# Designing an antibody Fv against a HicB family antitoxin

The target is a bacterial HicB family antitoxin from a type II toxin-antitoxin system.

Target sequence: MMKYKGYTAQIEIDEEADILFGKVVDIRDTITFQGDTVEELRQAFYDSVDDYLDWCQELETEMAAKS

Starting Fv, with each chain numbered sequentially: VH: QVQLVQSGAEVKKPGSSVKVSCKASGGTSSKYIISWVRQAPGQGLEWMGWIVTIYGTTNYAQKFQGRVIITADESSNTAYMELNSLKSEDTAVYYCAKNLGRVGPSPNYWIWGPLDIWGQGTMVTVSS VL: DIVLTQTPLSLPVSLGDQASISCRSSQSLLDSFGDSNLHWYLQKPGQSPKLLIYKVSDRYSGVPDRFSGSGSGTDFTLKISRVEAEDLGVYFCSQLDYYLKYTFGAGTKLELK

All structures and binding effects here are computed, and would need confirming by experiment.

## Round 1: Heavy-chain W112Y

We begin with heavy-chain W112Y, which ranks lower than the starting design, our first reference. In CDR-H3, the tryptophan pairs its backbone with target T30, rests against T30 and T32, and hydrogen-bonds to T32. The tyrosine variant has no reliable modelled pose, so we cannot tell which contacts survive.

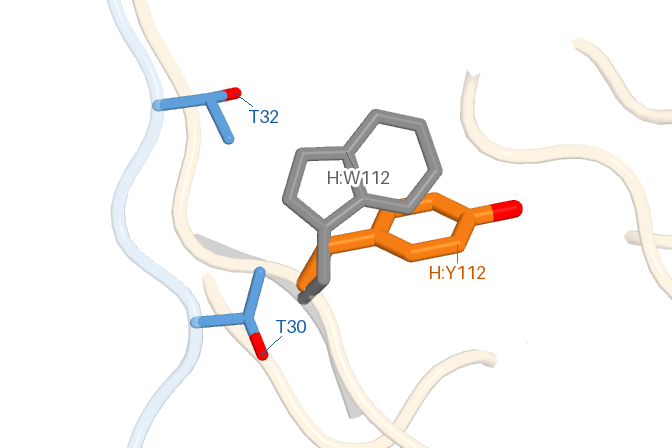
Heavy-chain W112Y, with the old side chain in gray, the new one in orange, and target T30 and T32 in blue. In every panel, a dashed line is a polar contact in that particular model; the text goes by what most predictions agree on, which may be fewer bonds.

## Round 2: Heavy-chain N99L+W110R

With heavy-chain N99L+W110R, both in CDR-H3, predicted affinity is far lower. N99 has no lasting target contact, while W110 pairs backbones with target T32 and leans on Q34. The variant cannot be placed with confidence, and either mutation, or both, could be responsible.

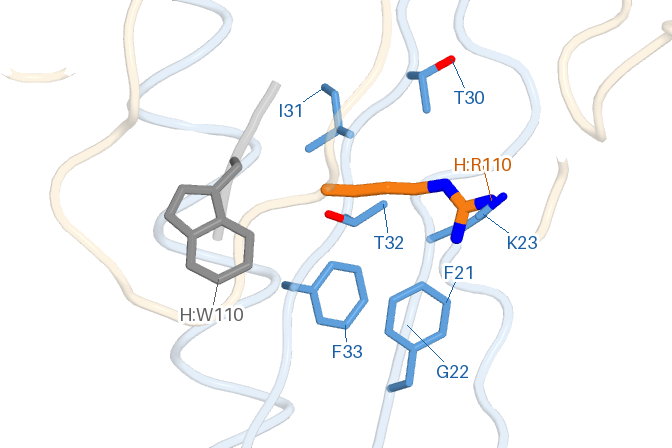
Heavy-chain W110R, overlaid on the earlier design's pose, with target F21 to K23 and T30 to F33.

## Round 3: Heavy-chain R102L

Heavy-chain R102L is predicted to destabilize the complex severely. This CDR-H3 arginine forms a salt bridge with D51 and lies against W55, both on a target helix. Leucine is hydrophobic and cannot pair with an aspartate, a plausible reason for the drop, although the new pose is uncertain.

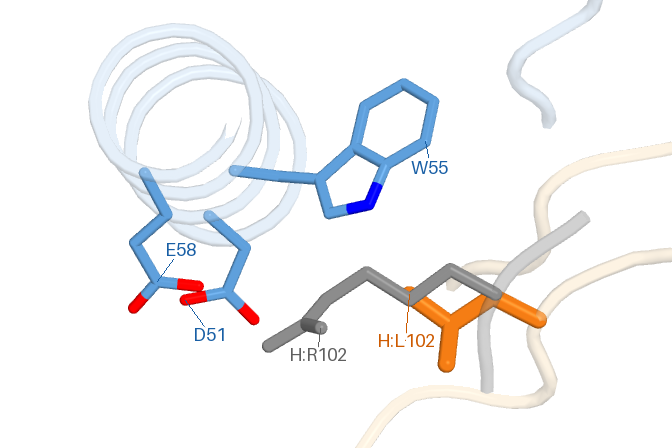
Heavy-chain R102L beside target D51, W55 and E58.

## Round 4: Heavy-chain R102I

At the same position, heavy-chain R102I is computed to be unfavorable, and the starting design remains the reference. Again, no dependable pose emerges. Differently shaped hydrophobic side chains both fall short, which suggests that arginine's charge and reach matter near target D51.

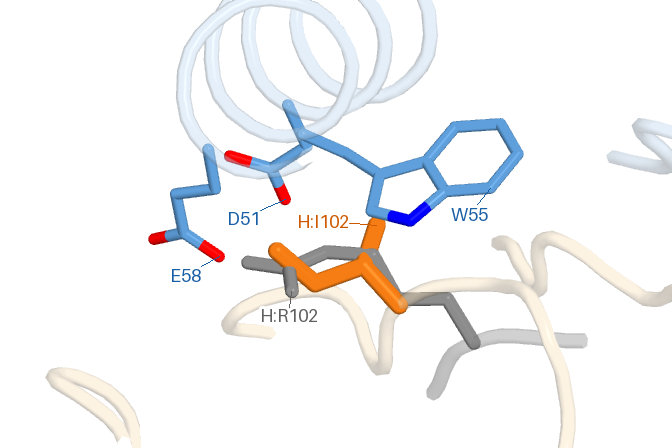
Heavy-chain R102I beside target D51, W55 and E58.

## Round 5: Heavy-chain K31R+W110Y

Next comes heavy-chain K31R+W110Y, which ranks higher and becomes the reference. Position 31, in CDR-H1, makes no persistent target contact as either lysine or arginine. Y110 keeps the backbone hydrogen bond with target T32 but gives up tryptophan's packing against Q34. These contacts do not explain the gain, and we cannot credit either mutation alone.

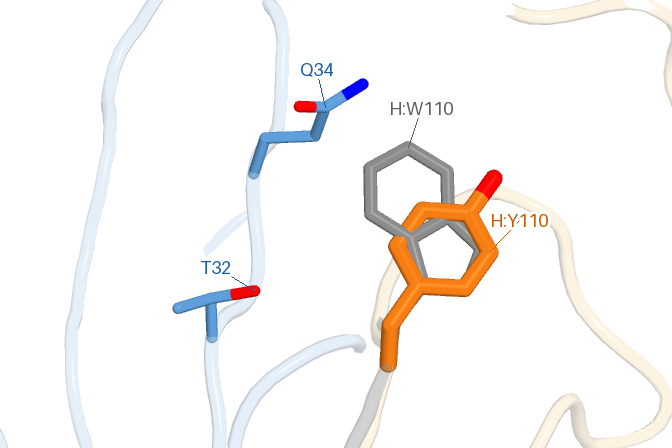
Heavy-chain W110Y with target T32 and Q34.

## Round 6: Light-chain D35Y

Light-chain D35Y, in CDR-L1, leaves predicted affinity about the same, so the reference stays. The aspartate's salt bridge with target R28 gives way to tyrosine packing against that arginine, and light-chain Y98 loses its backbone hydrogen bond to target K23. Aromatic rings can sit comfortably against arginine, so one interaction may roughly replace the other.

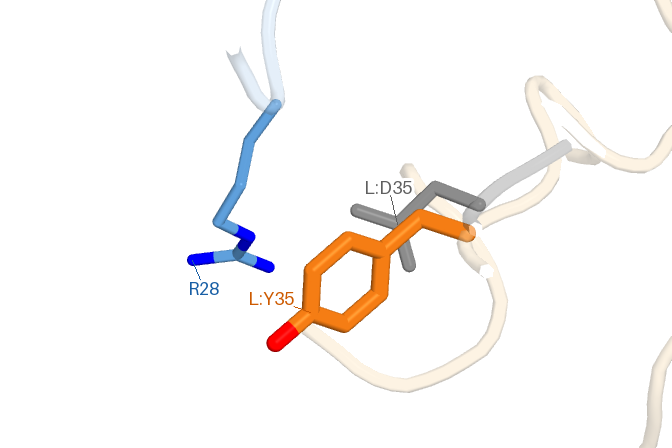
Light-chain D35Y next to target R28.

## Round 7: Heavy-chain N99L+W112F

Together, heavy-chain N99L+W112F are predicted to be harmful. Position 99 still has no steady partner on the target. F112 retains the backbone pairing and packing with target T30, but loses the packing and hydrogen bond with T32.

Light-chain L96 now meets target T30, while light-chain F33 leaves target I27 and light-chain Y98 loses its backbone bond to target K23. Losing contact with T32 may matter, but we cannot separate that from the effect of N99L.

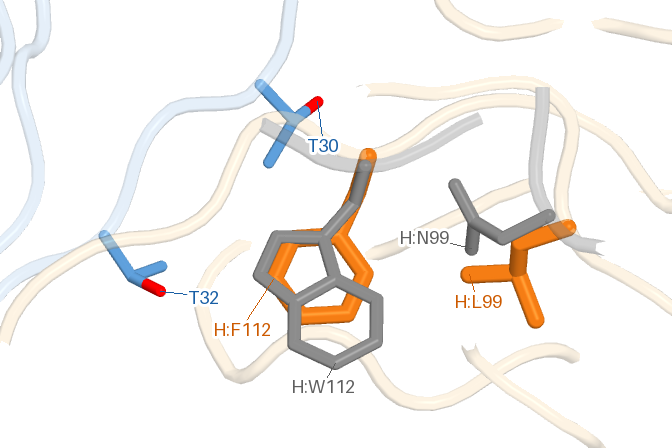
Heavy-chain N99L+W112F with target T30 and T32.

## Round 8: Light-chain F33Y

Light-chain F33Y is predicted to be harmless, with no clear gain, and is not carried forward. Either ring in this CDR-L1 position lies against target D26, I27 and R28. The added hydroxyl appears to find no partner.

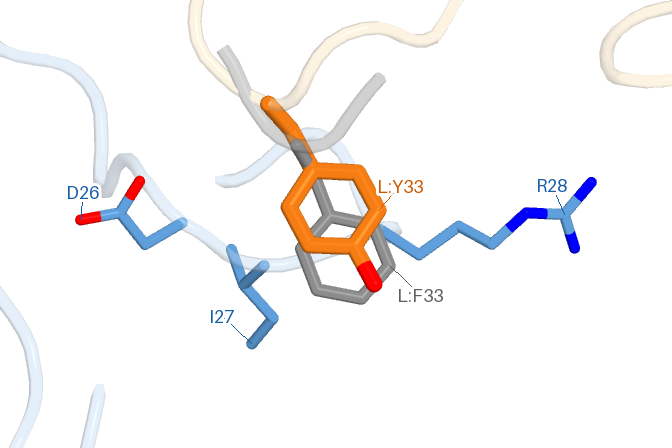
Light-chain F33Y alongside target D26, I27 and R28.

## Round 9: Heavy-chain L100R

Predicted affinity is higher with heavy-chain L100R, which joins the reference. The CDR-H3 leucine has no sustained target contact, whereas arginine just grazes target W55 and L59. Meanwhile, light-chain F33 loses its packing against target R28. A long, positive side chain may suit this acidic target, though such faint contacts do not establish the cause.

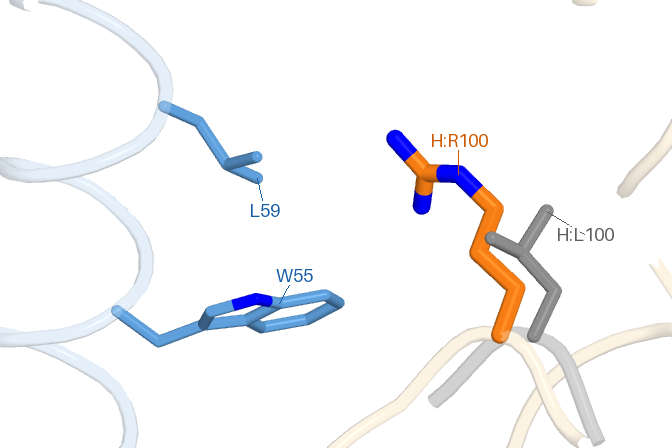
Heavy-chain L100R with target W55 and L59.

## Round 10: Light-chain D58E

Light-chain D58E, in CDR-L2, ranks about level with the reference, so we keep aspartate. Both acids form a salt bridge with target R28, suggesting that this pairing tolerates extra length. Nearby, light-chain K55 gains packing against target D29, while packing is lost between heavy-chain W112 and target T32, and between light-chain Y98 and target E12.

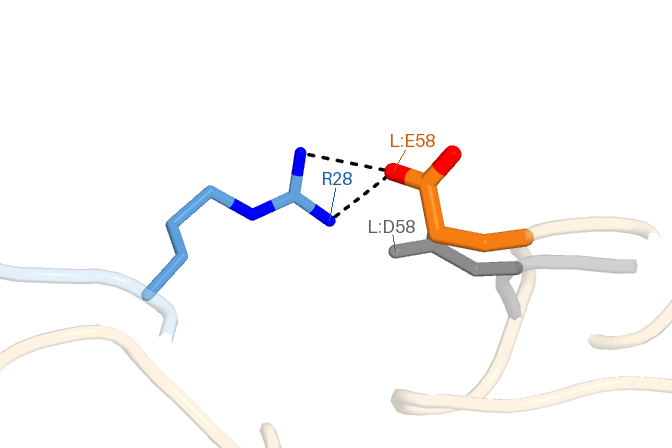
Light-chain D58E next to target R28.

## Round 11: Heavy-chain W112Y

On the current reference, heavy-chain W112Y is predicted to stabilize the complex, and it is carried forward. Tyrosine preserves the backbone pairing with target T30 and the packing against T30 and T32, though not the hydrogen bond to T32.

Elsewhere, heavy-chain R31 and R100 gain salt bridges with target D51 and D29, respectively, and heavy-chain Q1 hydrogen-bonds to target K66. Light-chain Y98 loses its hydrogen bond and packing with target E12.

Recall that this very mutation ranks lower in round 1. What differs is the background, which now includes heavy-chain K31R+L100R+W110Y. Perhaps the smaller ring lets the Fv settle where the new arginines reach acidic partners.

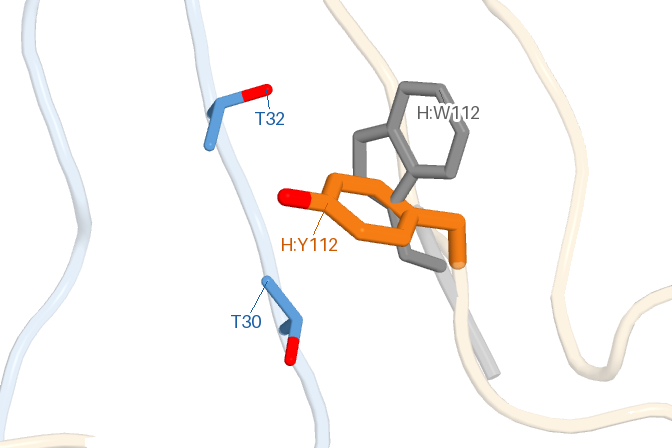
Heavy-chain W112Y with target T30 and T32.

## Round 12: Heavy-chain G101S

Heavy-chain G101S is computed to be strongly unfavorable. Glycine and serine each only brush target W55. However, heavy-chain R31 loses its salt bridge with target D51, and heavy-chain Q1 its bond to target K66.

New packing between heavy-chain R102 and target D51, and a hydrogen bond from light-chain N37 to target T30, apparently do not compensate. Glycine may permit a CDR-H3 shape that serine disturbs.

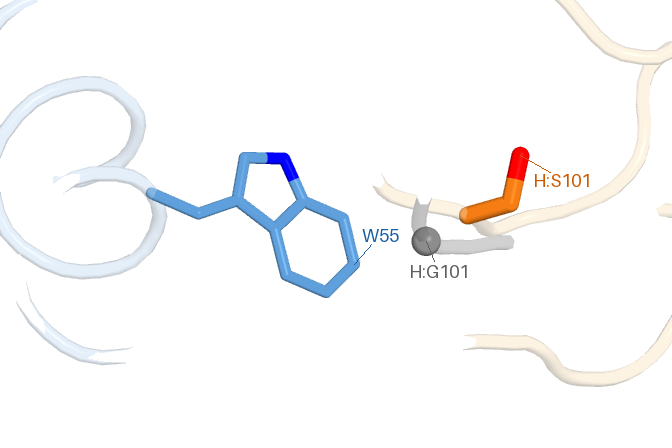
Heavy-chain G101S near target W55.

## Round 13: Heavy-chain N108V

Predicted affinity hardly moves with heavy-chain N108V, and the reference is unchanged. Like asparagine, valine pairs its backbone with target Q34 and sits against A44, although heavy-chain Q1 loses its bond to target K66. This CDR-H3 position seems to work mainly through its backbone.

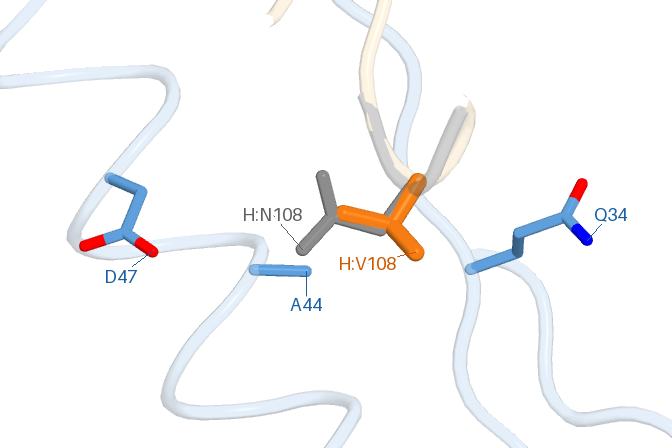
Heavy-chain N108V with target Q34, A44 and D47.

## Round 14: Heavy-chain V103Y

The CDR-H3 mutation heavy-chain V103Y ranks lower. Both side chains make only glancing contact with target D51, and heavy-chain T28 gains packing against target E62. The contacts leave the decline unexplained, though the bulkier ring might fit the loop less well.

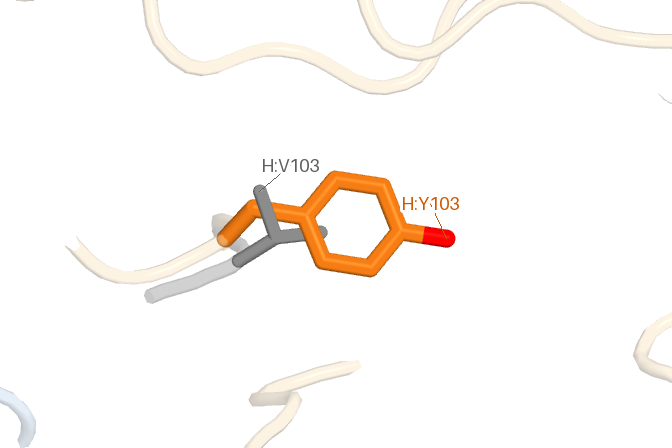
Heavy-chain V103Y, with no target residue near enough to be drawn.

## Round 15: Heavy-chain Y110Q

Heavy-chain Y110Q is computed to be roughly neutral, so tyrosine stays. Glutamine keeps the backbone pairing with target T32 and adds hydrogen bonds to T32, including its backbone, and to Q34. The backbone of heavy-chain P107 also bonds to target Q34, while heavy-chain I111 loses packing against target D51. Polar groups give up water to bond with each other, which may be why the additions bring no net gain.

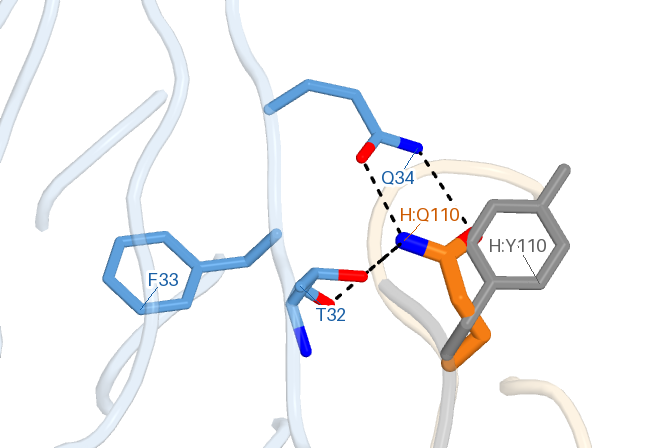
Heavy-chain Y110Q alongside target T32, F33 and Q34.

## Round 16: Heavy-chain Y112P

Heavy-chain Y112P is predicted to be very harmful. Tyrosine pairs backbones with target T30 and covers T30 and T32, whereas the proline variant yields no trustworthy pose. Proline lacks a backbone amide hydrogen and restricts the chain's shape, so it probably disrupts that pairing.

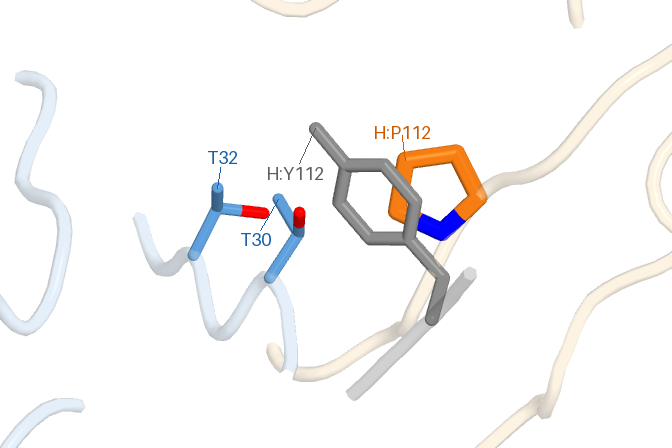
Heavy-chain Y112P with target T30 and T32.

## What this target wants from a binder

The best design is the reference from round 11, carrying heavy-chain K31R+L100R+W110Y+W112Y. It ranks far higher than the start, and its interface is predicted with confidence.

Final Fv: VH: QVQLVQSGAEVKKPGSSVKVSCKASGGTSSRYIISWVRQAPGQGLEWMGWIVTIYGTTNYAQKFQGRVIITADESSNTAYMELNSLKSEDTAVYYCAKNRGRVGPSPNYYIYGPLDIWGQGTMVTVSS VL: DIVLTQTPLSLPVSLGDQASISCRSSQSLLDSFGDSNLHWYLQKPGQSPKLLIYKVSDRYSGVPDRFSGSGSGTDFTLKISRVEAEDLGVYFCSQLDYYLKYTFGAGTKLELK

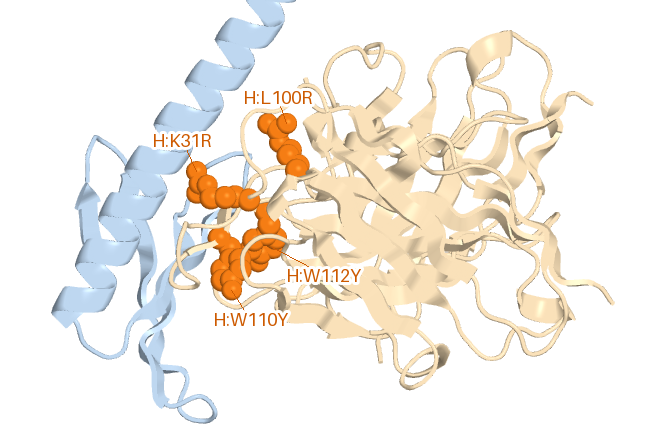
The whole final complex, with the target in pale blue, the binder in pale orange, and side chains that differ from the start as orange spheres.

First, the predictions favor a CDR-H3 that runs along the target's strand, with heavy-chain positions 108, 110 and 112 pairing backbones with target Q34, T32 and T30. Position 108 accepts asparagine or valine, and 110 accepts tyrosine or glutamine. Position 112 suits an aromatic ring, with tryptophan preferred in the starting background and tyrosine in the later one. Between them, heavy-chain Y109 and I111 supply aromatic and hydrophobic packing against the target's strand and helix, though neither is varied here.

Second, they favor positive charge facing the target's acids. Heavy-chain R102 pairs with target D51 and E58, heavy-chain R31 with target D51, and heavy-chain R100 with target D29. The arginines at 100 and 102 also lie against target W55.

The light chain tolerates the mutations tried, and its contacts shift even though its sequence stays the same. An acid at light-chain 58 pairs with target R28, while light-chain F33 and D35 begin near R28 and finish against target K23.

Finally, the predictions argue against leucine or isoleucine at heavy-chain 102, serine in place of glycine at 101, tyrosine at 103 and proline at 112. Heavy-chain N99L and W110R are suspect, but appear only in combinations. Above all, the predictions favor preserving the backbone pairing and the arginine contacts together, and judging each side chain in the background where it will sit.